**Target:** Thoeris protein ThsB TIR-like domain-containing protein, from Bacteria: MAAKKRVFISFDYDNDEGVKIMLAGQAKLPDSPFDFTDASVKEHLTGDWKDKVKRRMDNIDVVVVLCGTKTDKAAGVAAELTIAKEKNKEYFLLAAYSDKTCVKPTSASSSDKMYKWTWDNLKSLIGGGR

**Starting antibody Fv, heavy and light variable domains:** VH: QVQLQHSGGGLEQPGGSLRISCAASGFSVSDYLMSWVRQAPGKGLQWVSTITQDGSRTHYADSVRGRFTVSRDTSKNMVYLQMNSLRVEDTALYYCVKYYRGSLFWGQGTLVTVSS VL: DIQMTQSPATLSVSPGETVTLSCRASQSVFDELAWYRHKAGQAPMILVSGASTRASGAPARFSGSGYGTEFTLTITSLQSEDFAVYYCLQYLAAPLTFGQGTKVEVK

In silico complex, binder last:
Amino acid sequence: MAAKKRVFISFDYDNDEGVKIMLAGQAKLPDSPFDFTDASVKEHLTGDWKDKVKRRMDNIDVVVVLCGTKTDKAAGVAAELTIAKEKNKEYFLLAAYSDKTCVKPTSASSSDKMYKWTWDNLKSLIGGGR
Amino acid sequence: QVQLQHSGGGLEQPGGSLRISCAASGFSVSDYLMSWVRQAPGKGLQWVSTITQDGSRTHYADSVRGRFTVSRDTSKNMVYLQMNSLRVEDTALYYCVKYYRGSLFWGQGTLVTVSS
Amino acid sequence: DIQMTQSPATLSVSPGETVTLSCRASQSVFDELAWYRHKAGQAPMILVSGASTRASGAPARFSGSGYGTEFTLTITSLQSEDFAVYYCLQYLAAPLTFGQGTKVEVK
């Protein structure tokens, strides 16, 4: 069986922690392709916070960006995605809610697709499917 | 003011069913992770179930999975727990809680007693 | 499910003492750990979140520490209202889980 992917979950801490908790719970499923390794910092500190995020991403295979209804206003998520791009990390955007309009972080490109959050999609996306 | 008002508790036989509910005021249940927590007499706090802000995802403690169903009605700002196949060990004070950043806001709870 | 194990189950102490309560997670919860004080007849009160961040309104005598699987709550100079049951809660992943509680009682 292939080794589980080490996942960093980038999310709007103020608004979307509940769905992050549910995503982290899916890592516990027996057929899960991933381990939840790290997540968005709760506050971005002045000074060395960017370096701290860069170091934490050294242990990450893929970044999952949970996109909620205010993710375009979450400067922390935008910064984390920028860092993931700078470090050439695999990433994908996942719609946090099925019944709400979810938005991309400001650092996402127009070509970044936001995927529907299903177990089958998540397994494919973690495995590199795009 | 933020409030959670419980109803629907009572006495049931083992194998029976009961639906308990909680009416939220001062906030929308669609904005927060909502959970049920219970405390059996003389015992500690036990998390029972959670429902997400959009209602699309639920999770249950192993001891209640398959027997209990959490749901909500956002038009009435209500959260529900349908309890089927009740057991004596389900006897507890049941709380609806609003979750935010590790912090729980609690209502008064409603007592469910399961005995023959 | 992530199991949370607290020790000791009961602690008999005198007012004014300093005590340390322990909580162990069955797997890493990073710093997603809260501590609650539960006095009979009242709603549980949050004391600490993020393993070490004192909650707003929590008295300064409470401090938490830990990361990963091992966590502690320290209460300096116990007050009369501190004789209660204490719970740790992991909120990393659903289902959220409490420890079984530590009862702090008067010696």

The structures here are computed, and each outcome reflects how a structure prediction model scored that variant's interface; nothing was measured. Residues are numbered sequentially along each chain.

### Mutant 1: heavy-chain R101N, light-chain Q27W and A93F

Three mutations went into the starting design. Heavy-chain R101, in CDR-H3, lay against target Y13, formed a salt bridge with target D14 and made a hydrogen bond to target E17 through its own backbone. Light-chain Q27, in CDR-L1, hydrogen-bonded to target K28, and light-chain A93, in CDR-L3, rested on target A24.

The mutant ranked lower than the starting design, which stayed the best design so far. N101 kept the contact with Y13 and the backbone hydrogen bond to E17, but not the salt bridge. W27 sat against K28, and F93 spread over A24, K28 and F36. The lost charge pairing with D14 may have outweighed the added aromatic contact, though the three mutations were not separated.

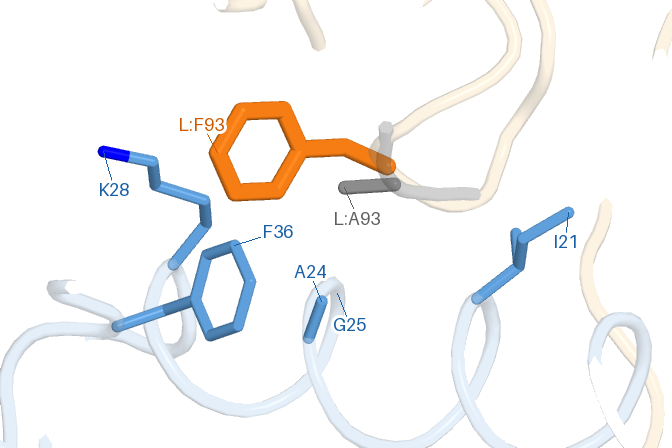
Light-chain A93F beside target residues I21, A24, G25, K28 and F36, with the old side chain in gray, the new one in orange and the target in blue. These views use one predicted model apiece and draw its polar contacts as dashes; a bond that most other predictions lack is treated as absent in the text.

### Mutant 2: heavy-chain L33I, light-chain Y91L

Heavy-chain L33, in CDR-H1, sat against target G18. Light-chain Y91, in CDR-L3, made only slight contact with target E17, K20, I21 and K42.

The predicted effect was strongly negative, and the starting design remained the best. I33 still met G18, while L91 grazed only K20 and I21. Further away, heavy-chain Q53 lost its contacts with target Y97, and heavy-chain R72 lost its salt bridge with target D99; heavy-chain T50 gained contact with target M22. The local contacts do not explain how two modest changes in shape led to these distant losses.

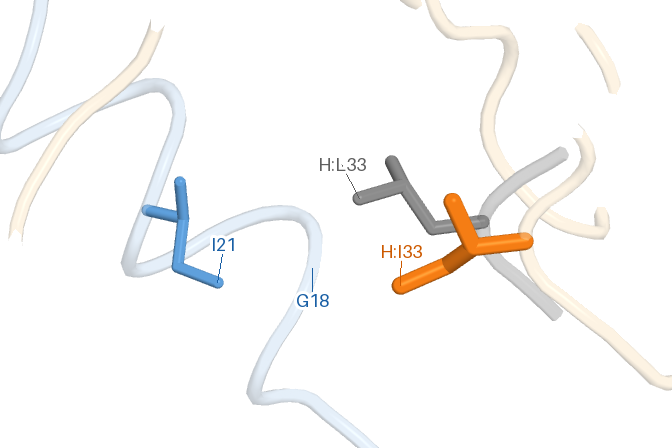
Heavy-chain L33I beside target residues G18 and I21.

### Mutant 3: heavy-chain L33T and Y99K

L33 again started from its contact with target G18. Heavy-chain Y99, in CDR-H3, hydrogen-bonded to target E17 and lay against both E17 and target I21.

This mutant was far inferior by the score, so the starting design was kept. The model gave no dependable placement, leaving no new contacts to interpret. Lysine's positive charge could in principle suit E17, but it has no aromatic ring to offer I21, which may be part of the problem.

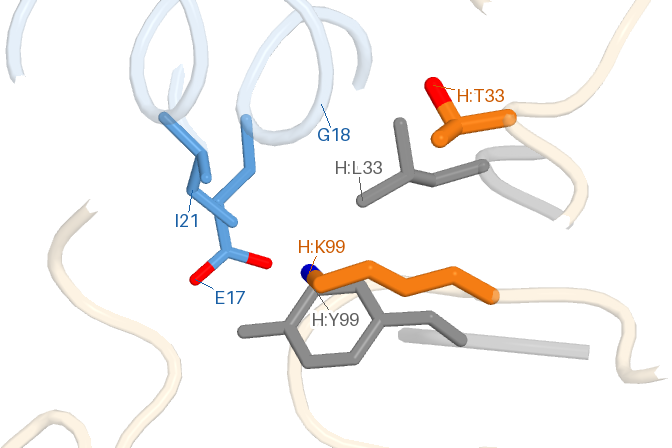
Heavy-chain Y99K and L33T beside target residues E17, G18 and I21.

### Mutant 4: heavy-chain R57W, light-chain D31E and Y91V

Heavy-chain R57, in CDR-H2, lay against target W117 and hydrogen-bonded to its backbone. Light-chain D31, in CDR-L1, formed a salt bridge with target K42. Y91 made the same slight contacts as before.

The mutant ranked far lower, and the starting design still stood. The antibody had settled in a different pose: W57 now met F11, E17 and I21, E31 held no lasting contact, and V91 only brushed M22. Tryptophan's bulk may not have fitted the original arrangement at position 57, but the shared changes leave that uncertain.

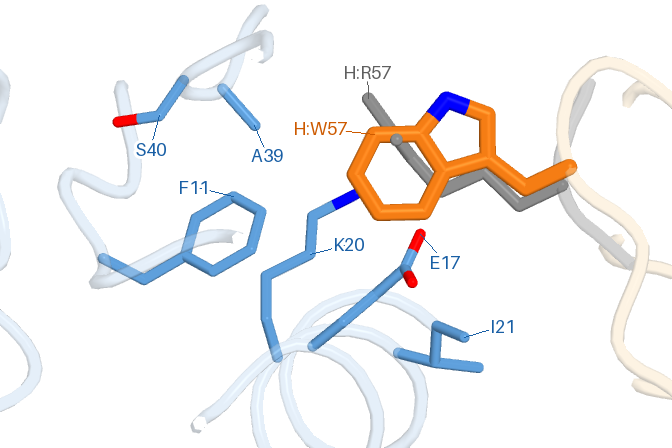
Heavy-chain R57W, with the old binder laid onto the new pose, beside target residues F11, E17, K20, I21, A39 and S40.

### Mutant 5: heavy-chain D54V, light-chain L92M and A93L

Heavy-chain D54, in CDR-H2, touched target Y97 and hydrogen-bonded to the backbone of target S98, with the like charge of target D99 nearby. In CDR-L3, light-chain L92 rested on target F36 and A93 on target A24.

This one was superior by the score. It became the best design so far, carrying V54, M92 and L93 forward. V54 kept only the Y97 contact. M92 stayed on F36 and gained a backbone hydrogen bond to K20, while L93 covered A24, G25 and K28. Light-chain E32 also gained a salt bridge with K20, though light-chain L96 lost its contact with I21. Leucine's larger nonpolar surface at 93 may have helped, but the credit belongs to the set.

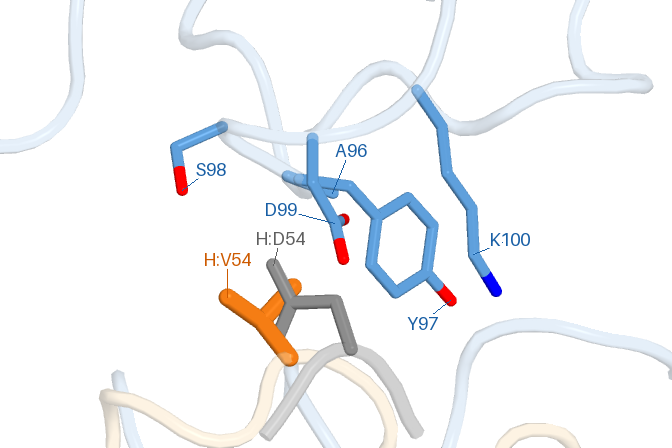
Heavy-chain D54V beside target residues A96, Y97, S98, D99 and K100.

### Mutant 6: heavy-chain T52R and Y100Q, light-chain A94I

Heavy-chain T52, in CDR-H2, sat against target M22. Heavy-chain Y100, in CDR-H3, lightly touched target D14 and E17. Light-chain A94, in CDR-L3, shared a backbone-to-backbone hydrogen bond with target I21 and lay against I21 and M22.

By the score the mutant was far inferior, and the best design so far did not change. No trustworthy pose came out, so the new contacts are unknown. Placing arginine's charge and length opposite nonpolar M22 may have contributed, but any of the three could be responsible.

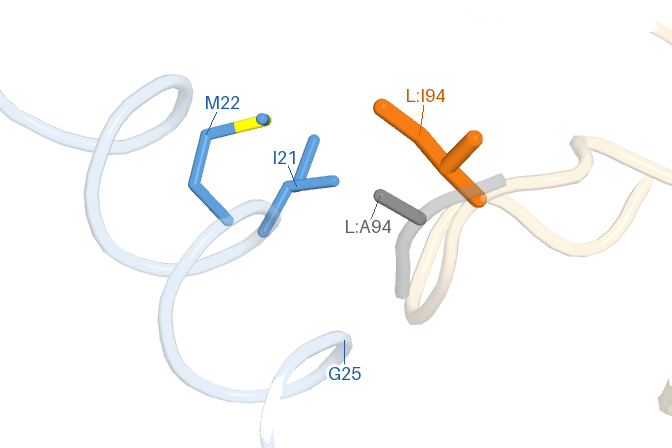
Light-chain A94I beside target residues I21, M22 and G25.

### Mutant 7: light-chain D31K, E32Q and A94M

In the best design so far, D31 had no lasting contact with the target. E32, its neighbor in CDR-L1, formed a salt bridge with target K20 while sitting near the like charge of target E17. A94 held its place against I21 and M22.

The predicted effect was again strongly negative, and the mutant was dropped. The model could not place the complex reliably. Glutamine cannot supply the negative charge that E32 offered K20, a plausible loss, though not one this combination isolates.

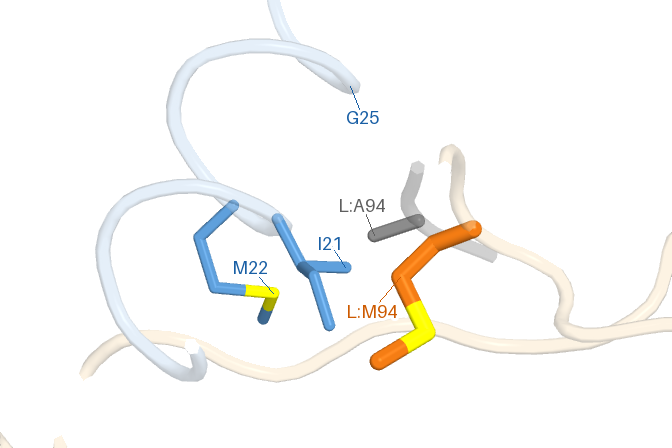
Light-chain A94M beside target residues I21, M22 and G25.

### Mutant 8: heavy-chain L33M and Y99P, light-chain G50N

L33 met target G18, and Y99 held E17 and I21 as before. Light-chain G50, in CDR-L2, came only marginally close to target K42.

The mutant ranked far lower than the best design so far, which was retained. Its predicted pose was too uncertain to read contacts from. Proline has neither tyrosine's aromatic ring nor its hydroxyl, so the loss of Y99 is a reasonable suspect.

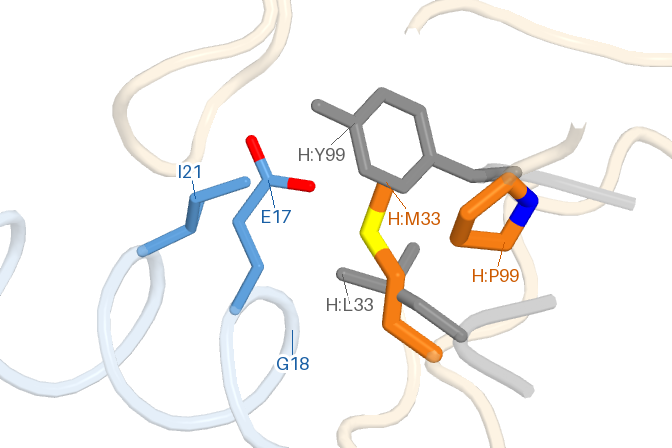
Heavy-chain Y99P and L33M, with the variant laid onto the earlier design's pose, beside target residues E17, G18 and I21.

### Mutant 9: heavy-chain S30E, R57A and T58Y

Heavy-chain S30, in CDR-H1, lightly touched target K100. R57 lay against target W117 and hydrogen-bonded to its backbone, while its CDR-H2 neighbor T58 just reached target M22.

The mutant was inferior by the score, and the best design so far held. E30 gained a backbone hydrogen bond to K100, and heavy-chain Y100 gained one to the backbone of D14. A57, however, had only a faint contact with M22, and Y58 reached no further than T58 had. Alanine is probably too small to replace the contact with W117.

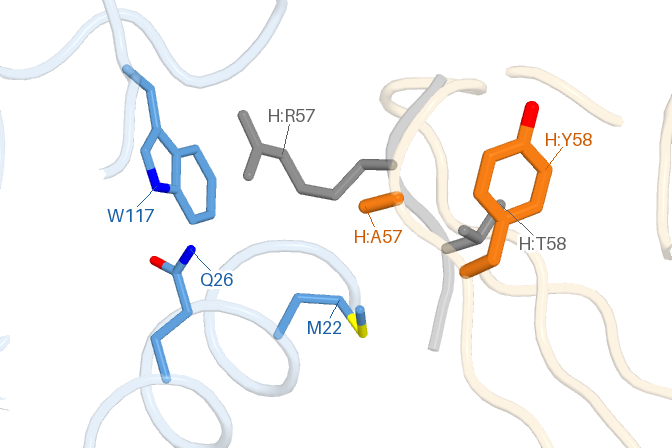
Heavy-chain R57A and T58Y beside target residues M22, Q26 and W117.

### Mutant 10: heavy-chain V54D

This single mutation restored the starting residue at position 54, with M92 and L93 still in place. V54 had touched only target Y97.

It ranked higher and became the best design so far. D54 kept the Y97 contact and added hydrogen bonds to S98, including one to its backbone, despite lying near the like charge of D99. Aspartate's ability to hydrogen-bond probably mattered more than that repulsion. With nothing else changed, the gain belongs to this mutation.

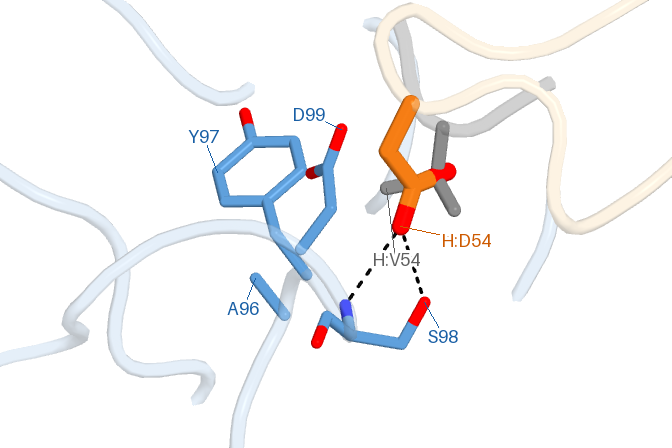
Heavy-chain V54D beside target residues A96, Y97, S98 and D99.

### Mutant 11: light-chain A94E

A94 was changed alone. It still shared the backbone-to-backbone hydrogen bond with target I21 and lay against I21 and M22.

The mutant ranked far lower, so A94 stayed. The listed contacts do not account for this: E94 kept all of them, and heavy-chain L33 even gained contact with M22. A negative charge beside two nonpolar side chains is one possible cost.

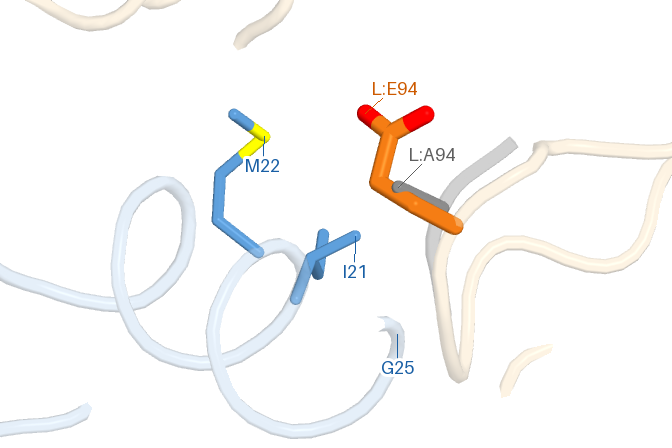
Light-chain A94E beside target residues I21, M22 and G25.

### Mutant 12: heavy-chain Q53E and R57I

Heavy-chain Q53, in CDR-H2, sat against target Y97. R57 still contacted W117 and hydrogen-bonded to its backbone.

The predicted effect was positive, and both mutations were carried into the new best design so far. E53 kept the Y97 contact, and I57 met both M22 and W117. L33 reached M22, and heavy-chain H59 gained contact with G25 and a hydrogen bond to the backbone of M22, while S30 lost its backbone hydrogen bond to K100. Isoleucine's nonpolar side chain probably suited M22 and W117, although Q53E may share the credit.

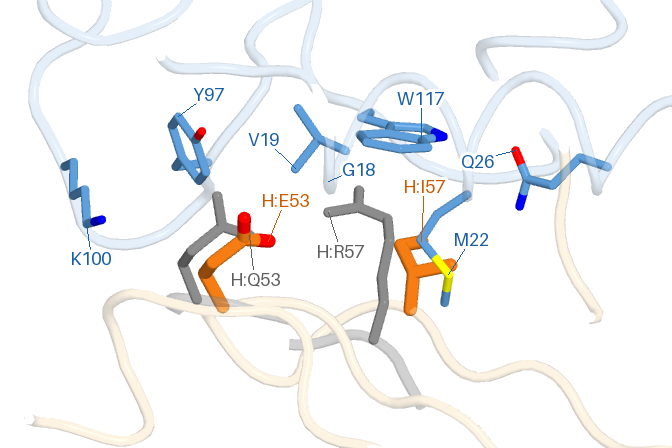
Heavy-chain R57I and Q53E beside target residues G18, V19, M22, Q26, Y97, K100 and W117.

### Mutant 13: heavy-chain L33H

L33, now touching both target G18 and M22, was changed alone.

Histidine was inferior by the score, and leucine was kept. H33 gained hydrogen bonds to the backbones of G18 and V19 and touched G18, V19 and M22, but R101 lost its backbone hydrogen bond to E17. The more polar ring may have been a poorer match for M22 than leucine, despite its extra contacts.

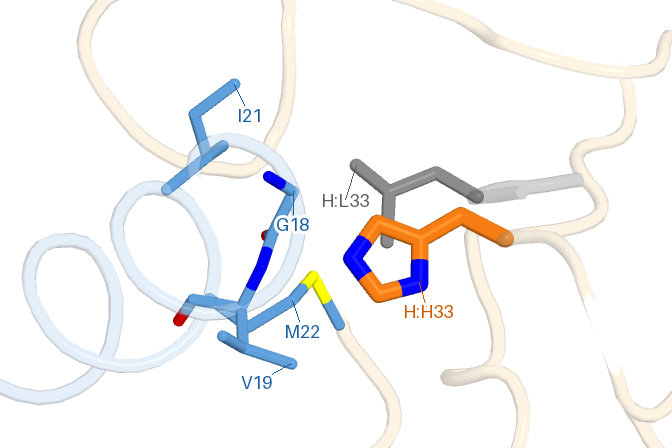
Heavy-chain L33H beside target residues G18, V19, I21 and M22.

### Mutant 14: heavy-chain D54V, light-chain M92E and L93I

D54 hydrogen-bonded to S98 and its backbone, near D99. M92 rested on target F36, with a backbone hydrogen bond to K20, and L93 covered A24, G25 and K28.

The mutant ranked far lower and was not kept. No reliable pose emerged. Glutamate's charge was probably a poor substitute for methionine beside F36, but the three effects cannot be separated.

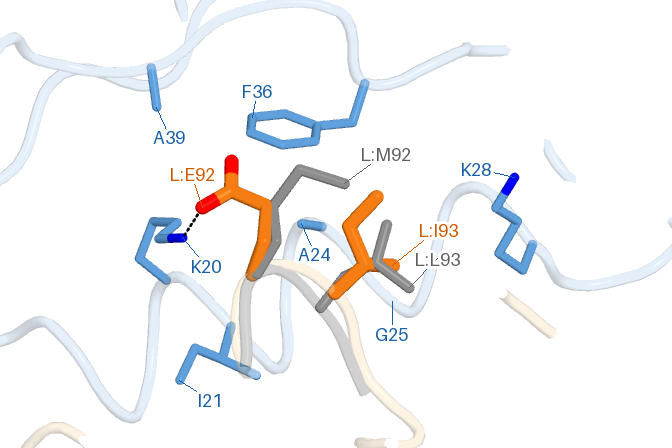
Light-chain L93I and M92E beside target residues K20, I21, A24, G25, K28, F36 and A39.

### Final design

Mutant 12 was the best design overall, ranking far higher than the start. It differed by heavy-chain Q53E and R57I and light-chain L92M and A93L, with D54 back at its original identity.

**Final design, heavy and light variable domains:** VH: QVQLQHSGGGLEQPGGSLRISCAASGFSVSDYLMSWVRQAPGKGLQWVSTITEDGSITHYADSVRGRFTVSRDTSKNMVYLQMNSLRVEDTALYYCVKYYRGSLFWGQGTLVTVSS VL: DIQMTQSPATLSVSPGETVTLSCRASQSVFDELAWYRHKAGQAPMILVSGASTRASGAPARFSGSGYGTEFTLTITSLQSEDFAVYYCLQYMLAPLTFGQGTKVEVK

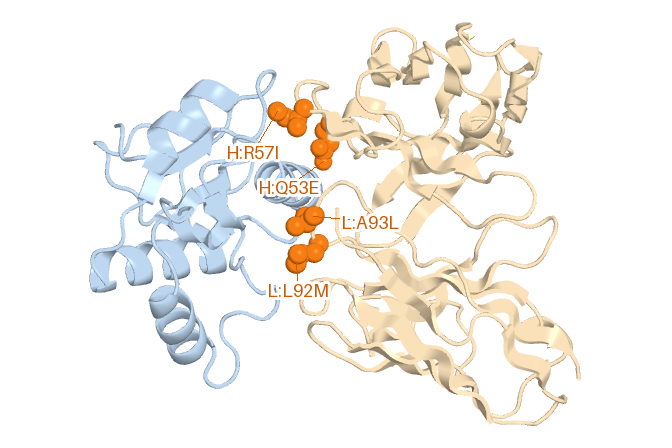
The whole final complex, with the target in pale blue, the binder in pale orange and the side chains that differ from the start as orange spheres.

### What this target wants from a binder

The predictions favor a nonpolar center with polar contacts around it. Near target G18 and M22, leucine at heavy-chain 33 was the best residue tried: histidine alone ranked lower, while isoleucine, threonine and methionine failed only in combinations. At heavy-chain 57, isoleucine suited M22 and W117 in a successful pair; alanine and tryptophan appeared in mutants that ranked lower.

On the light chain, the predictions favor methionine at 92 against F36 and leucine at 93 over A24, G25 and K28, though these arrived together. Position 94 favors small alanine: glutamate alone was strongly unfavorable, and isoleucine and methionine appeared in failed combinations.

For polar contacts, aspartate at heavy-chain 54 is the clearest choice, since it beat valine directly by reaching S98. Tyrosine at heavy-chain 99 for E17 and I21, arginine at heavy-chain 101 for D14, and glutamate at light-chain 32 for K20 all look worth keeping, but their replacements were tested only alongside other mutations.

The main things to avoid are a charge at light-chain 94 and, more tentatively, the loss of the aromatic ring at heavy-chain 99. Added contacts alone are a weak guide: histidine at 33 gained several and still ranked lower.